User: How does a nanobody grip a helical surface that mixes aromatic rings with small polar and acidic side chains? It has to cover the greasy parts without leaving buried polar groups short of partners. The target is a tetratricopeptide repeat protein from Nitrososphaeria.

Target: MGFFDKLKKSVEIKQAQIDSKKNQKVLEKIPKLQKQLEENPKNFDLVYQLYGCYVDLSDSEKKIECLKKMHALKPKDSFPLSQLASIYYSEIQDSEKGKFYQDKANKINSNKFL

Starting nanobody: QVQLQESGGGLVQAGGSLRLSCTYSGQIRFNELFGWFRQAPGKERETVATIYLNGAVAQYADAVKGRFTISRDNAKDTVYLEMNSLKPEDTAVYYCASRRYSPSTTDWTNWGQGTQVTVSS

Predicted starting complex, target first:
């Protein structure tokens, strides 16, 4: 193993340690939010915070679950619909569902000034 | 904090086209929104178009629908406003702004310096 290979490996180990520490903080936060949601199941802000955790973990399924709940709690808020459209277009690559949610968001937005 | 810099304004004939650019930097998160606003002399500032950083959805003021297109280029950290079929009433200072999505407030917290668009007849 040459000098440059040893240096590259050291950098990779350091980055993996940083990533593990970030994930640990998020994984500790999720159970606290879930417990709070059991006590306050219609609290939009708690669902939104949970959504942020799943964004940090890149968990598409859990992101979709949170966004659907956010939409149900605030039907006139287009943010969850626009995020669903983005996930289906880019992460799932389902343009039919992407368009479905984009059209719903656009309809909400067209009913008010920006 | 997000920093915004507009460019691309100028003088254009009625019926012409112009593209505005807004380059952004700073602490950008998944829930960032960008908007184009305009203010004509003696009038209140008004929303022109908005876009979510991570979404495909754009919103438009009724006065610009079908003529203006908001878009983004992630590789260039830039939001665009493509303005077509320009009219003298589109004359204004155009501002780029940003905010993070919040369920409790719609305050736009970061503003560019503005770029003048003048449409002559």
């Amino acid at each position: 193993m040459g000098f440059f290979d040893k240096l590259k490996k050291s950098v990779e180990i350091k980055q993996a340690q940083i990533d593990s520490k970030k994930n640990q903080k998020v994984l500790e936060k999720i159970p606290k939010l879930q417990k709070q949601l059991e006590e306050n199941p219609k609290n939009f802000d708690l669902v939104y915070q949970l959504y942020g955790c799943y964004v940090d973990l890149s968990d598409s399924e859990k992101k979709i679950e949170c966004l659907k709940k956010m939409h149900a709690l605030k039907p006139k808020d287009s943010f969850p619909l626009s995020q669903l459209a983005s996930i289906y277009y880019s992460e799932i690559q389902d343009s039919e569902k992407g368009k479905f949610y984009q059209d719903k968001a656009n309809k909400i937005n067209s009913n008010k000034f920006l | 904090q997000v920093q915004l810099q507009e460019s691309g304004g100028g003088l254009v004939q009625a019926g012409g086209s112009l593209r505005l650019s807004c380059t952004y930097s700073g602490q950008i998160r998944f829930n960032e929104l960008f908007g184009w606003f305009r203010q004509a002399p003696g009038k209140e500032r008004e929303t022109v178009a908005t876009i979510y950083l991570n979404g495909a959805v754009a919103q438009y003021a009724d006065a610009v629908k079908g003529r203006f297109t908001i878009s983004r280029d992630n590789a260039k950290d830039t939001v665009y406003l493509e303005m077509n079929s320009l009219k003298p009433e589109d004359t204004a200072v155009y501002y780029c702004a940003s905010r993070r999505y919040s369920p409790s407030t719609t305050d736009w917290t970061n503003w560019g310096q503005g770029t003048q668009v003048t449409v002559s007849s």

Advisor: The starting nanobody uses all three binding loops. In CDR1, F30 rests on target Y51, G52 and V55, while N31 hydrogen-bonds to target Y48. In CDR2, Y52 lies against target F79 and S82. In CDR3, Y101 meets target Y48 and F79 and hydrogen-bonds to target D77. Numbering runs sequentially along each chain and follows no antibody scheme.

All structures here are modelled, and every effect on binding is computed from them rather than measured. Each mutant is compared with the parent, the best design so far.

User: What does Y52→K do in CDR2?

Advisor: Predicted affinity falls sharply. The tyrosine covers target F79 and S82, whereas the lysine mutant cannot be placed reliably on the target. A flexible, charged chain is probably a poor substitute for a ring beside phenylalanine.

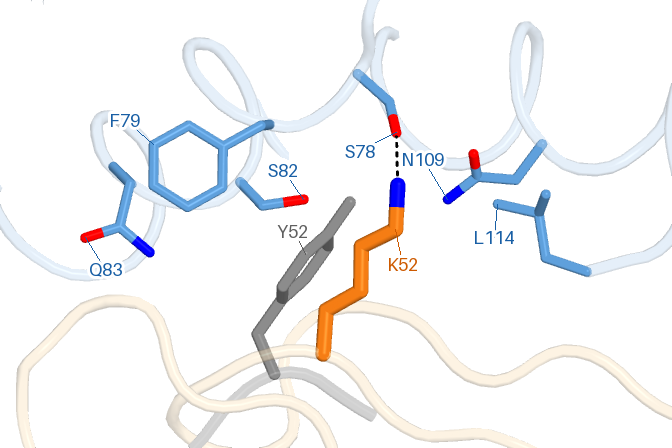
Y52→K, with the old side chain in gray, the new one in orange and target residues, including F79 and S82, in blue. Here and below, any dashes link polar atoms that lie close in one sampled model; the description keeps to bonds found in a majority of the models.

User: And F30→L in CDR1?

Advisor: Predicted affinity falls, so F30 stays. Its ring lies over the target helix at Y51, G52 and V55. Where leucine would sit is uncertain, but it may cover the shallow surface around a glycine less well than a flat ring does.

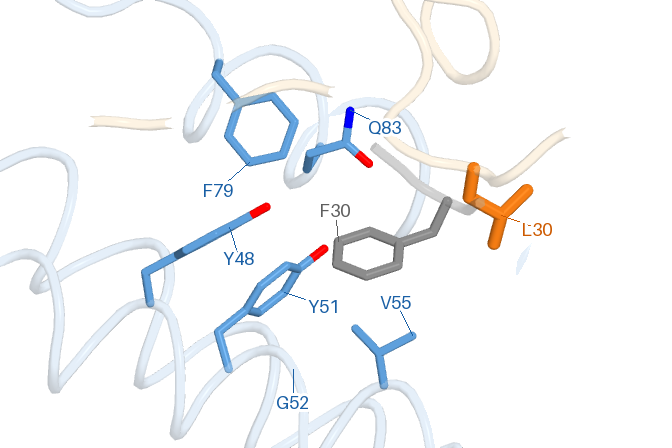
F30→L beside target Y48, Y51, G52 and V55.

User: What about Q59→Y in CDR2 with Y101→V in CDR3?

Advisor: There is a large fall in predicted affinity. In the parent, Q59 touches target N109 and L114, and Y101 bonds to target D77. Valine cannot make that bond, but with paired mutations and no dependable model of the complex, neither can be singled out.

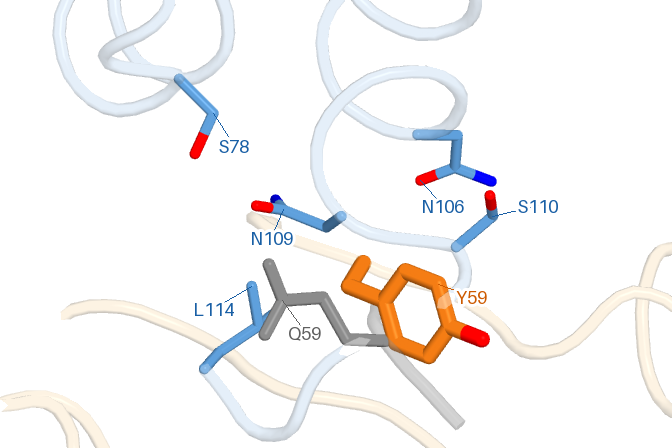
Q59→Y near target N106, N109 and L114.

User: How does Y101→L fare alone?

Advisor: Predicted affinity drops steeply, and no clear binding arrangement emerges. Leucine is hydrophobic, but lacks both the ring that meets target Y48 and F79 and a hydroxyl for target D77. Greasiness alone appears insufficient here.

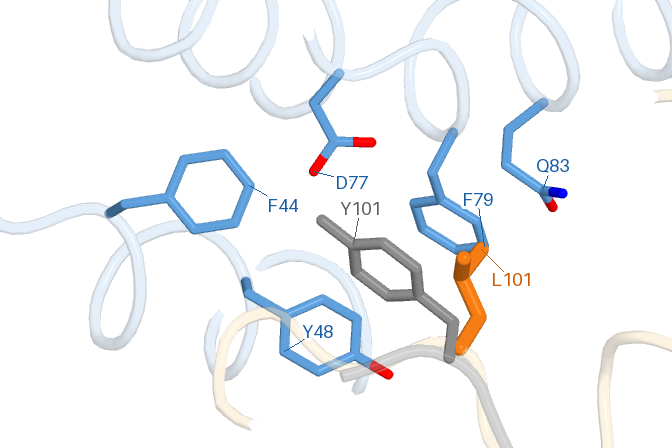
Y101→L laid onto the parent's pose, with target Y48, D77 and F79.

User: Suppose Y52→K comes with Y101→I.

Advisor: Predicted affinity again falls a long way. Both tyrosines normally touch target F79, and the mutant's contacts cannot be trusted. Y52→K is already very costly alone, so isoleucine's share is unknown.

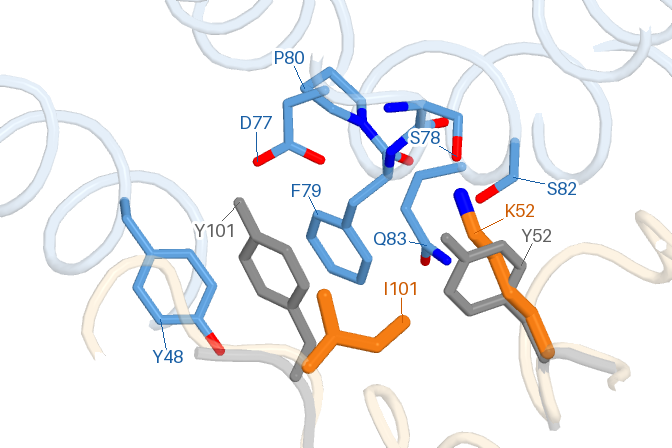
Y101→I and Y52→K laid onto the parent's pose, near target Y48, D77, F79 and S82.

User: What happens with F30→Y and Y101→E?

Advisor: The pair brings a heavy loss of predicted affinity, and the docking is uncertain. Glutamate would remove the ring and put a negative charge near target D77, a plausible repulsion. The effect of an added hydroxyl at binder position 30 cannot be separated out.

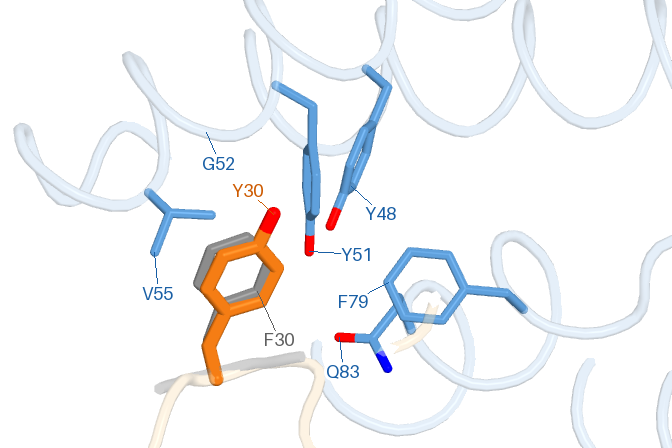
F30→Y laid onto the parent's pose, beside target Y51, G52 and V55.

User: And Y52→W?

Advisor: Predicted affinity rises, and this mutant becomes the parent. Tryptophan keeps the contact with target F79, though it no longer presses on S82. Elsewhere, binder N54 now bonds to target Q83 through its backbone instead of its side chain, and binder P103 reaches target K74. Taken with the lysine result, this suggests that a broad aromatic face suits the surface by target F79.

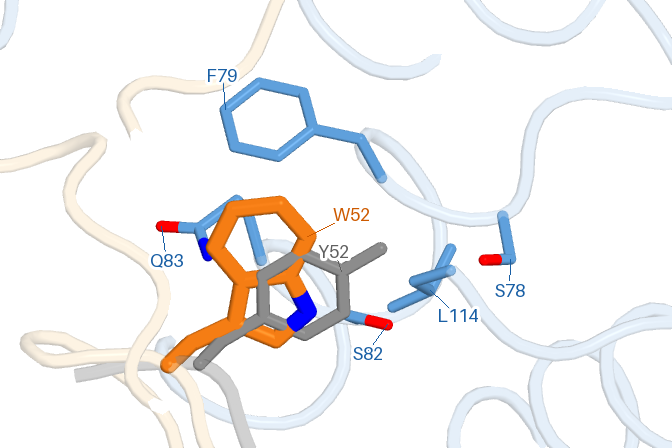
Y52→W beside target F79, S82 and Q83.

User: On that parent, what does Y101→S do?

Advisor: It lowers predicted affinity greatly. Y101 here spans target F44, Y48, D77 and F79, while the serine mutant has no well-defined placement. Serine keeps a hydroxyl, but is probably too short to reach the aspartate or fill the space among the rings.

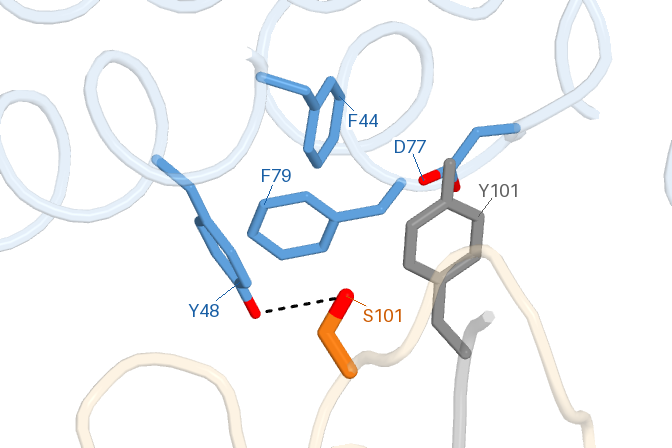
Y101→S among target F44, Y48, D77 and F79.

User: How about F30→A with V57→F in CDR2?

Advisor: Predicted affinity falls. Alanine gives up the ring's contacts with target Y48, Y51, G52 and V55. Binder position 57 keeps target Q102 and trades S82 for Y89, while the parent's N54 bond to target Q83 and P103 contact with target K74 vanish. Losing the F30 ring is a likely contributor, given the leucine result, though this pair does not isolate it.

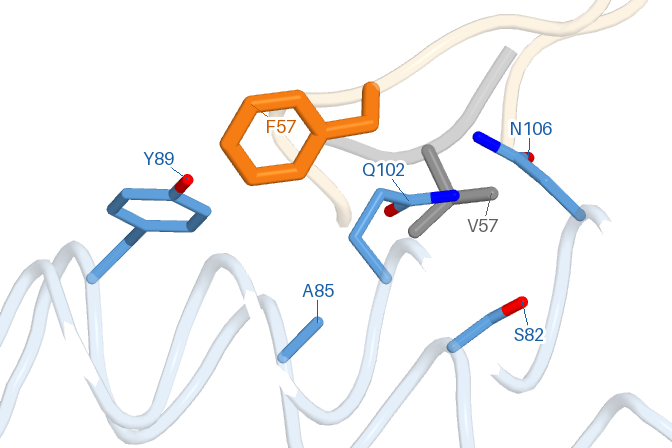
V57→F near target S82, Y89 and Q102.

User: What follows from N31→L in CDR1 and R99→F in CDR3?

Advisor: A steep fall in predicted affinity. Leucine loses the asparagine's hydrogen bond to target Y48 and its contact with F79, and only grazes Q83. Binder F99 settles against target F113, whereas arginine merely brushed L114. The whole nanobody shifts, gaining among other contacts a salt bridge from its R29 to target D56, but pulling its W52 off target F79. The gains apparently do not repay what is lost around the target's rings.

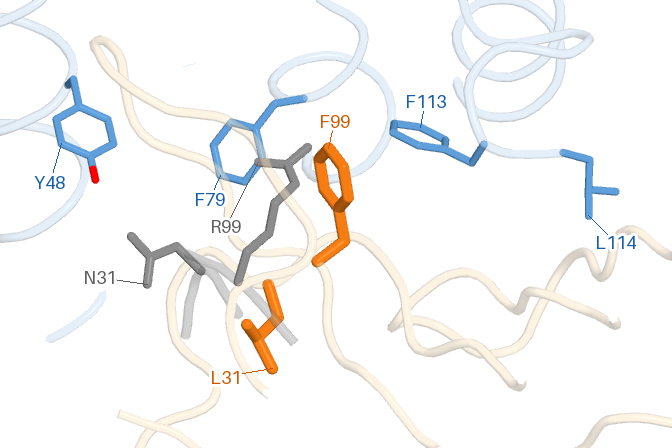
N31→L and R99→F with target Y48, F79, F113 and L114.

User: And T50→V in CDR2 with P103→A in CDR3?

Advisor: Predicted affinity is essentially unchanged, and the parent stays. Valine sits more closely against target L114 than threonine does, and alanine preserves proline's contacts with target F44 and K74. Contacts with target Q83 and F113 are lost elsewhere, so the effects may be small or may cancel.

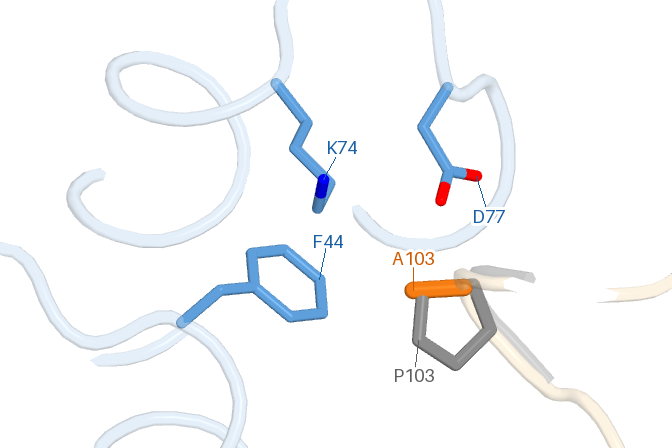
P103→A beside target F44, K74 and D77.

User: What do A56→D and V57→Y do in CDR2?

Advisor: Predicted affinity holds level, so neither is kept. Tyrosine retains valine's contacts with target S82 and Q102 and adds hydrogen bonds to target A105, N106 and N109. The new aspartate, like the alanine, only skims target S86. The contacts do not explain the flat result, although the cost of stripping water from polar groups could offset the new bonds.

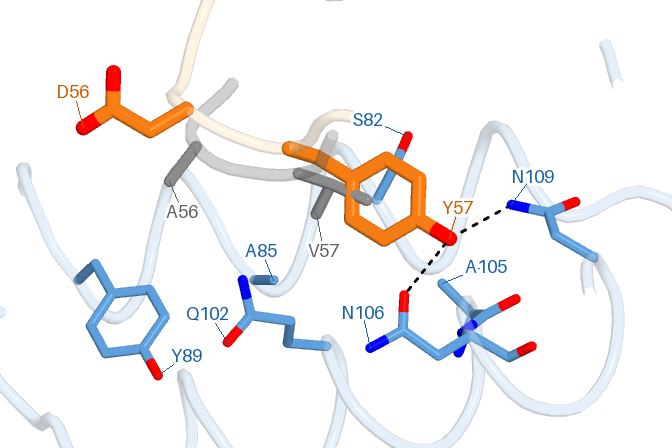
V57→Y and A56→D near target Y89, Q102, A105, N106 and N109.

User: What about L33→F in CDR1 with Q59→G?

Advisor: This mutant's predicted affinity falls. Phenylalanine loses leucine's contact with target L114. Glycine gives up glutamine's hydrogen bonds to the target backbone at N109, K112 and L114, and binder V57 comes away from target S82 and Q102. Either mutation could be loosening the hold on the target's tail.

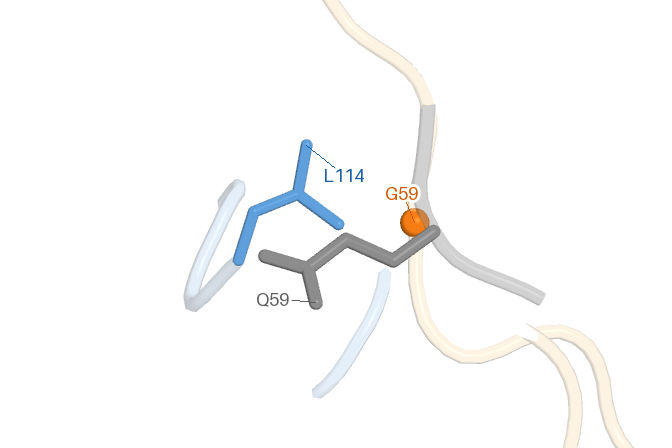
Q59→G near target L114, with the parent laid onto the mutant's pose.

User: And Y101→S together with W108→H in CDR3?

Advisor: Predicted affinity plunges, with no reliable complex to inspect. Y101→S alone already causes a large fall, so little can be learned about binder W108, which only brushes target L114 in the parent.

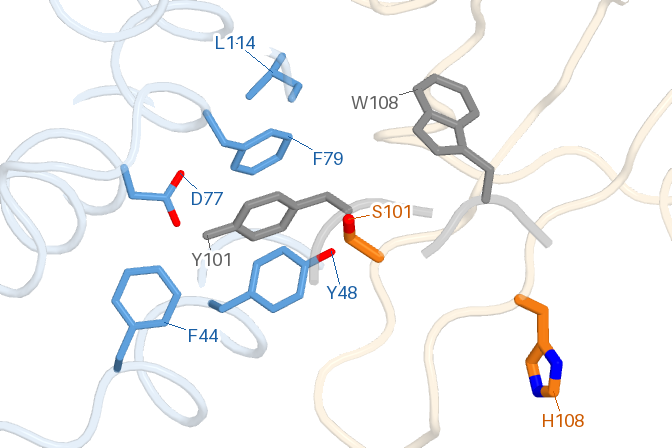
Y101→S and W108→H laid onto the parent's pose, with target Y48, D77, F79 and L114.

User: How do L53→I and A58→Q fare in CDR2?

Advisor: Predicted affinity rises sharply, and both pass into the new parent. Their own contacts do not explain it: before and after, binder position 53 has no lasting contact and position 58 only grazes target N106. Elsewhere, binder R29 gains a salt bridge to target D56, binder F30 reaches target F79, and binder A56 meets target A85, while binder N54 loses its bond to target Q83. The pair may act indirectly, by changing how the loops sit.

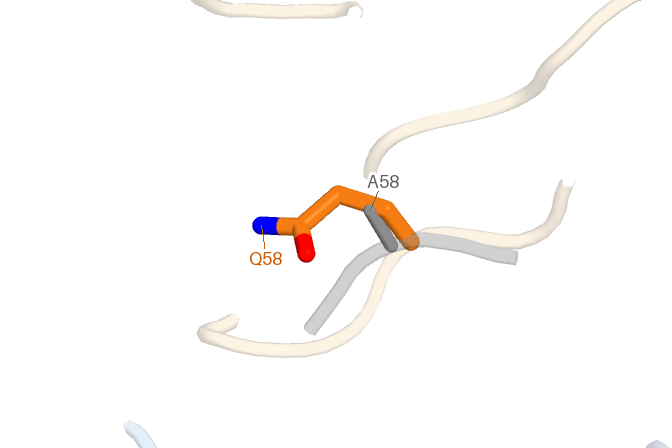
A58→Q, with no target residue close enough to be drawn.

User: What happens with Y101→W and T106→S in CDR3?

Advisor: Predicted affinity falls heavily. Tryptophan still lies against target F44, Y48 and F79, and its backbone bonds to Y48, but the contact and hydrogen bond with target D77 disappear. Serine loses threonine's contact with target L114. New links from binder W52 to target S82 and binder P103 to target Y48 do not compensate. A ring alone may be inadequate at position 101, though T106→S could share the blame.

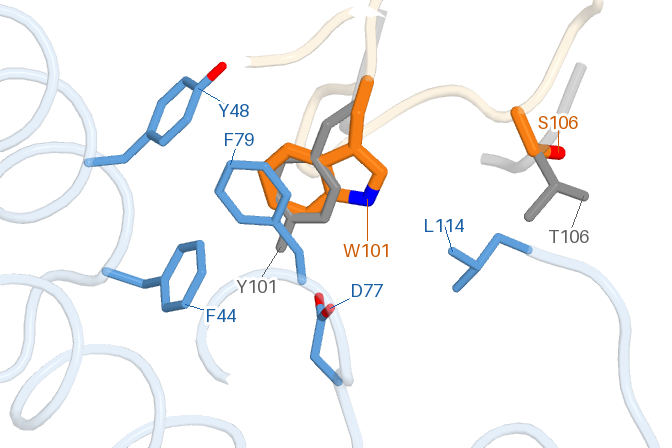
Y101→W and T106→S with target F44, Y48, D77, F79 and L114.

User: And A56→I in CDR2 with T105→S in CDR3?

Advisor: Predicted affinity rises, and both are carried forward. Alanine touches target A85 and Y89, with a backbone bond to Q102; isoleucine instead lies across target S82, S86 and Y89. Binder Q58 gains a backbone bond to target N109, while binder V57 and Q59 give up some contacts. Binder position 105 has no stable contact either way, so fuller coverage of the helix by isoleucine is plausible, but is not tested separately.

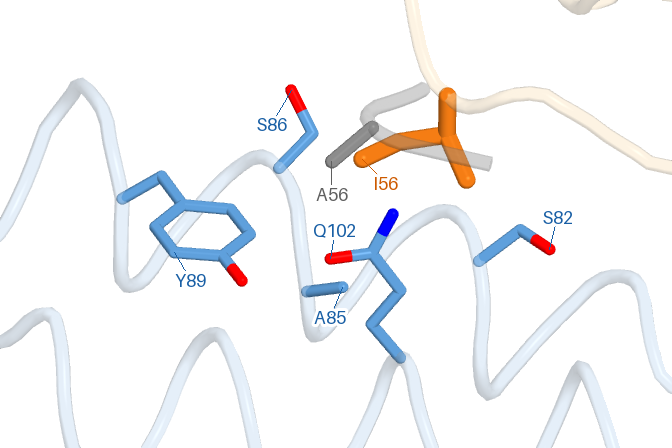
A56→I beside target S82, A85, S86 and Y89.

User: Which design comes out best overall?

Advisor: The one carrying Y52→W, L53→I, A56→I, A58→Q and T105→S. Its predicted affinity is far above the starting nanobody's, and its interface is modelled with confidence.

Final nanobody: QVQLQESGGGLVQAGGSLRLSCTYSGQIRFNELFGWFRQAPGKERETVATIWINGIVQQYADAVKGRFTISRDNAKDTVYLEMNSLKPEDTAVYYCASRRYSPSSTDWTNWGQGTQVTVSS

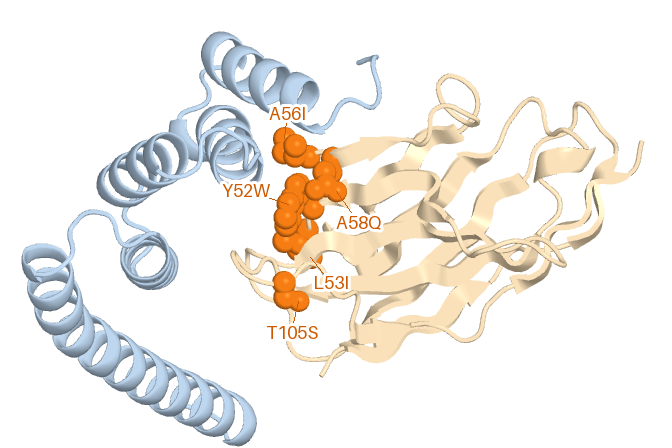
The whole final complex, with the target in pale blue, the binder in pale orange and the side chains that differ from the start as orange spheres.

User: What does this target want from a binder?

Advisor: The predictions favor aromatic rings gathered around target Y48 and F79. Binder position 101 does best with tyrosine, probably because it offers both a ring and a hydrogen bond to target D77. Position 52 favors tryptophan, and position 30 phenylalanine over leucine.

Around that core, the favored design has polar partners: binder N31 for target Y48, binder R29 for target D56, and the backbone of binder Q58 for target N109. It also retains Q59 and lays I56 along a target helix. The evidence supports L53→I with A58→Q, and A56→I with T105→S, only as pairs.

The predictions argue against small, aliphatic or charged replacements for the core rings, and against giving up contacts with the target's tail. Extra hydrogen bonds at the edge do not necessarily raise predicted affinity, so keeping the aromatic core intact comes first.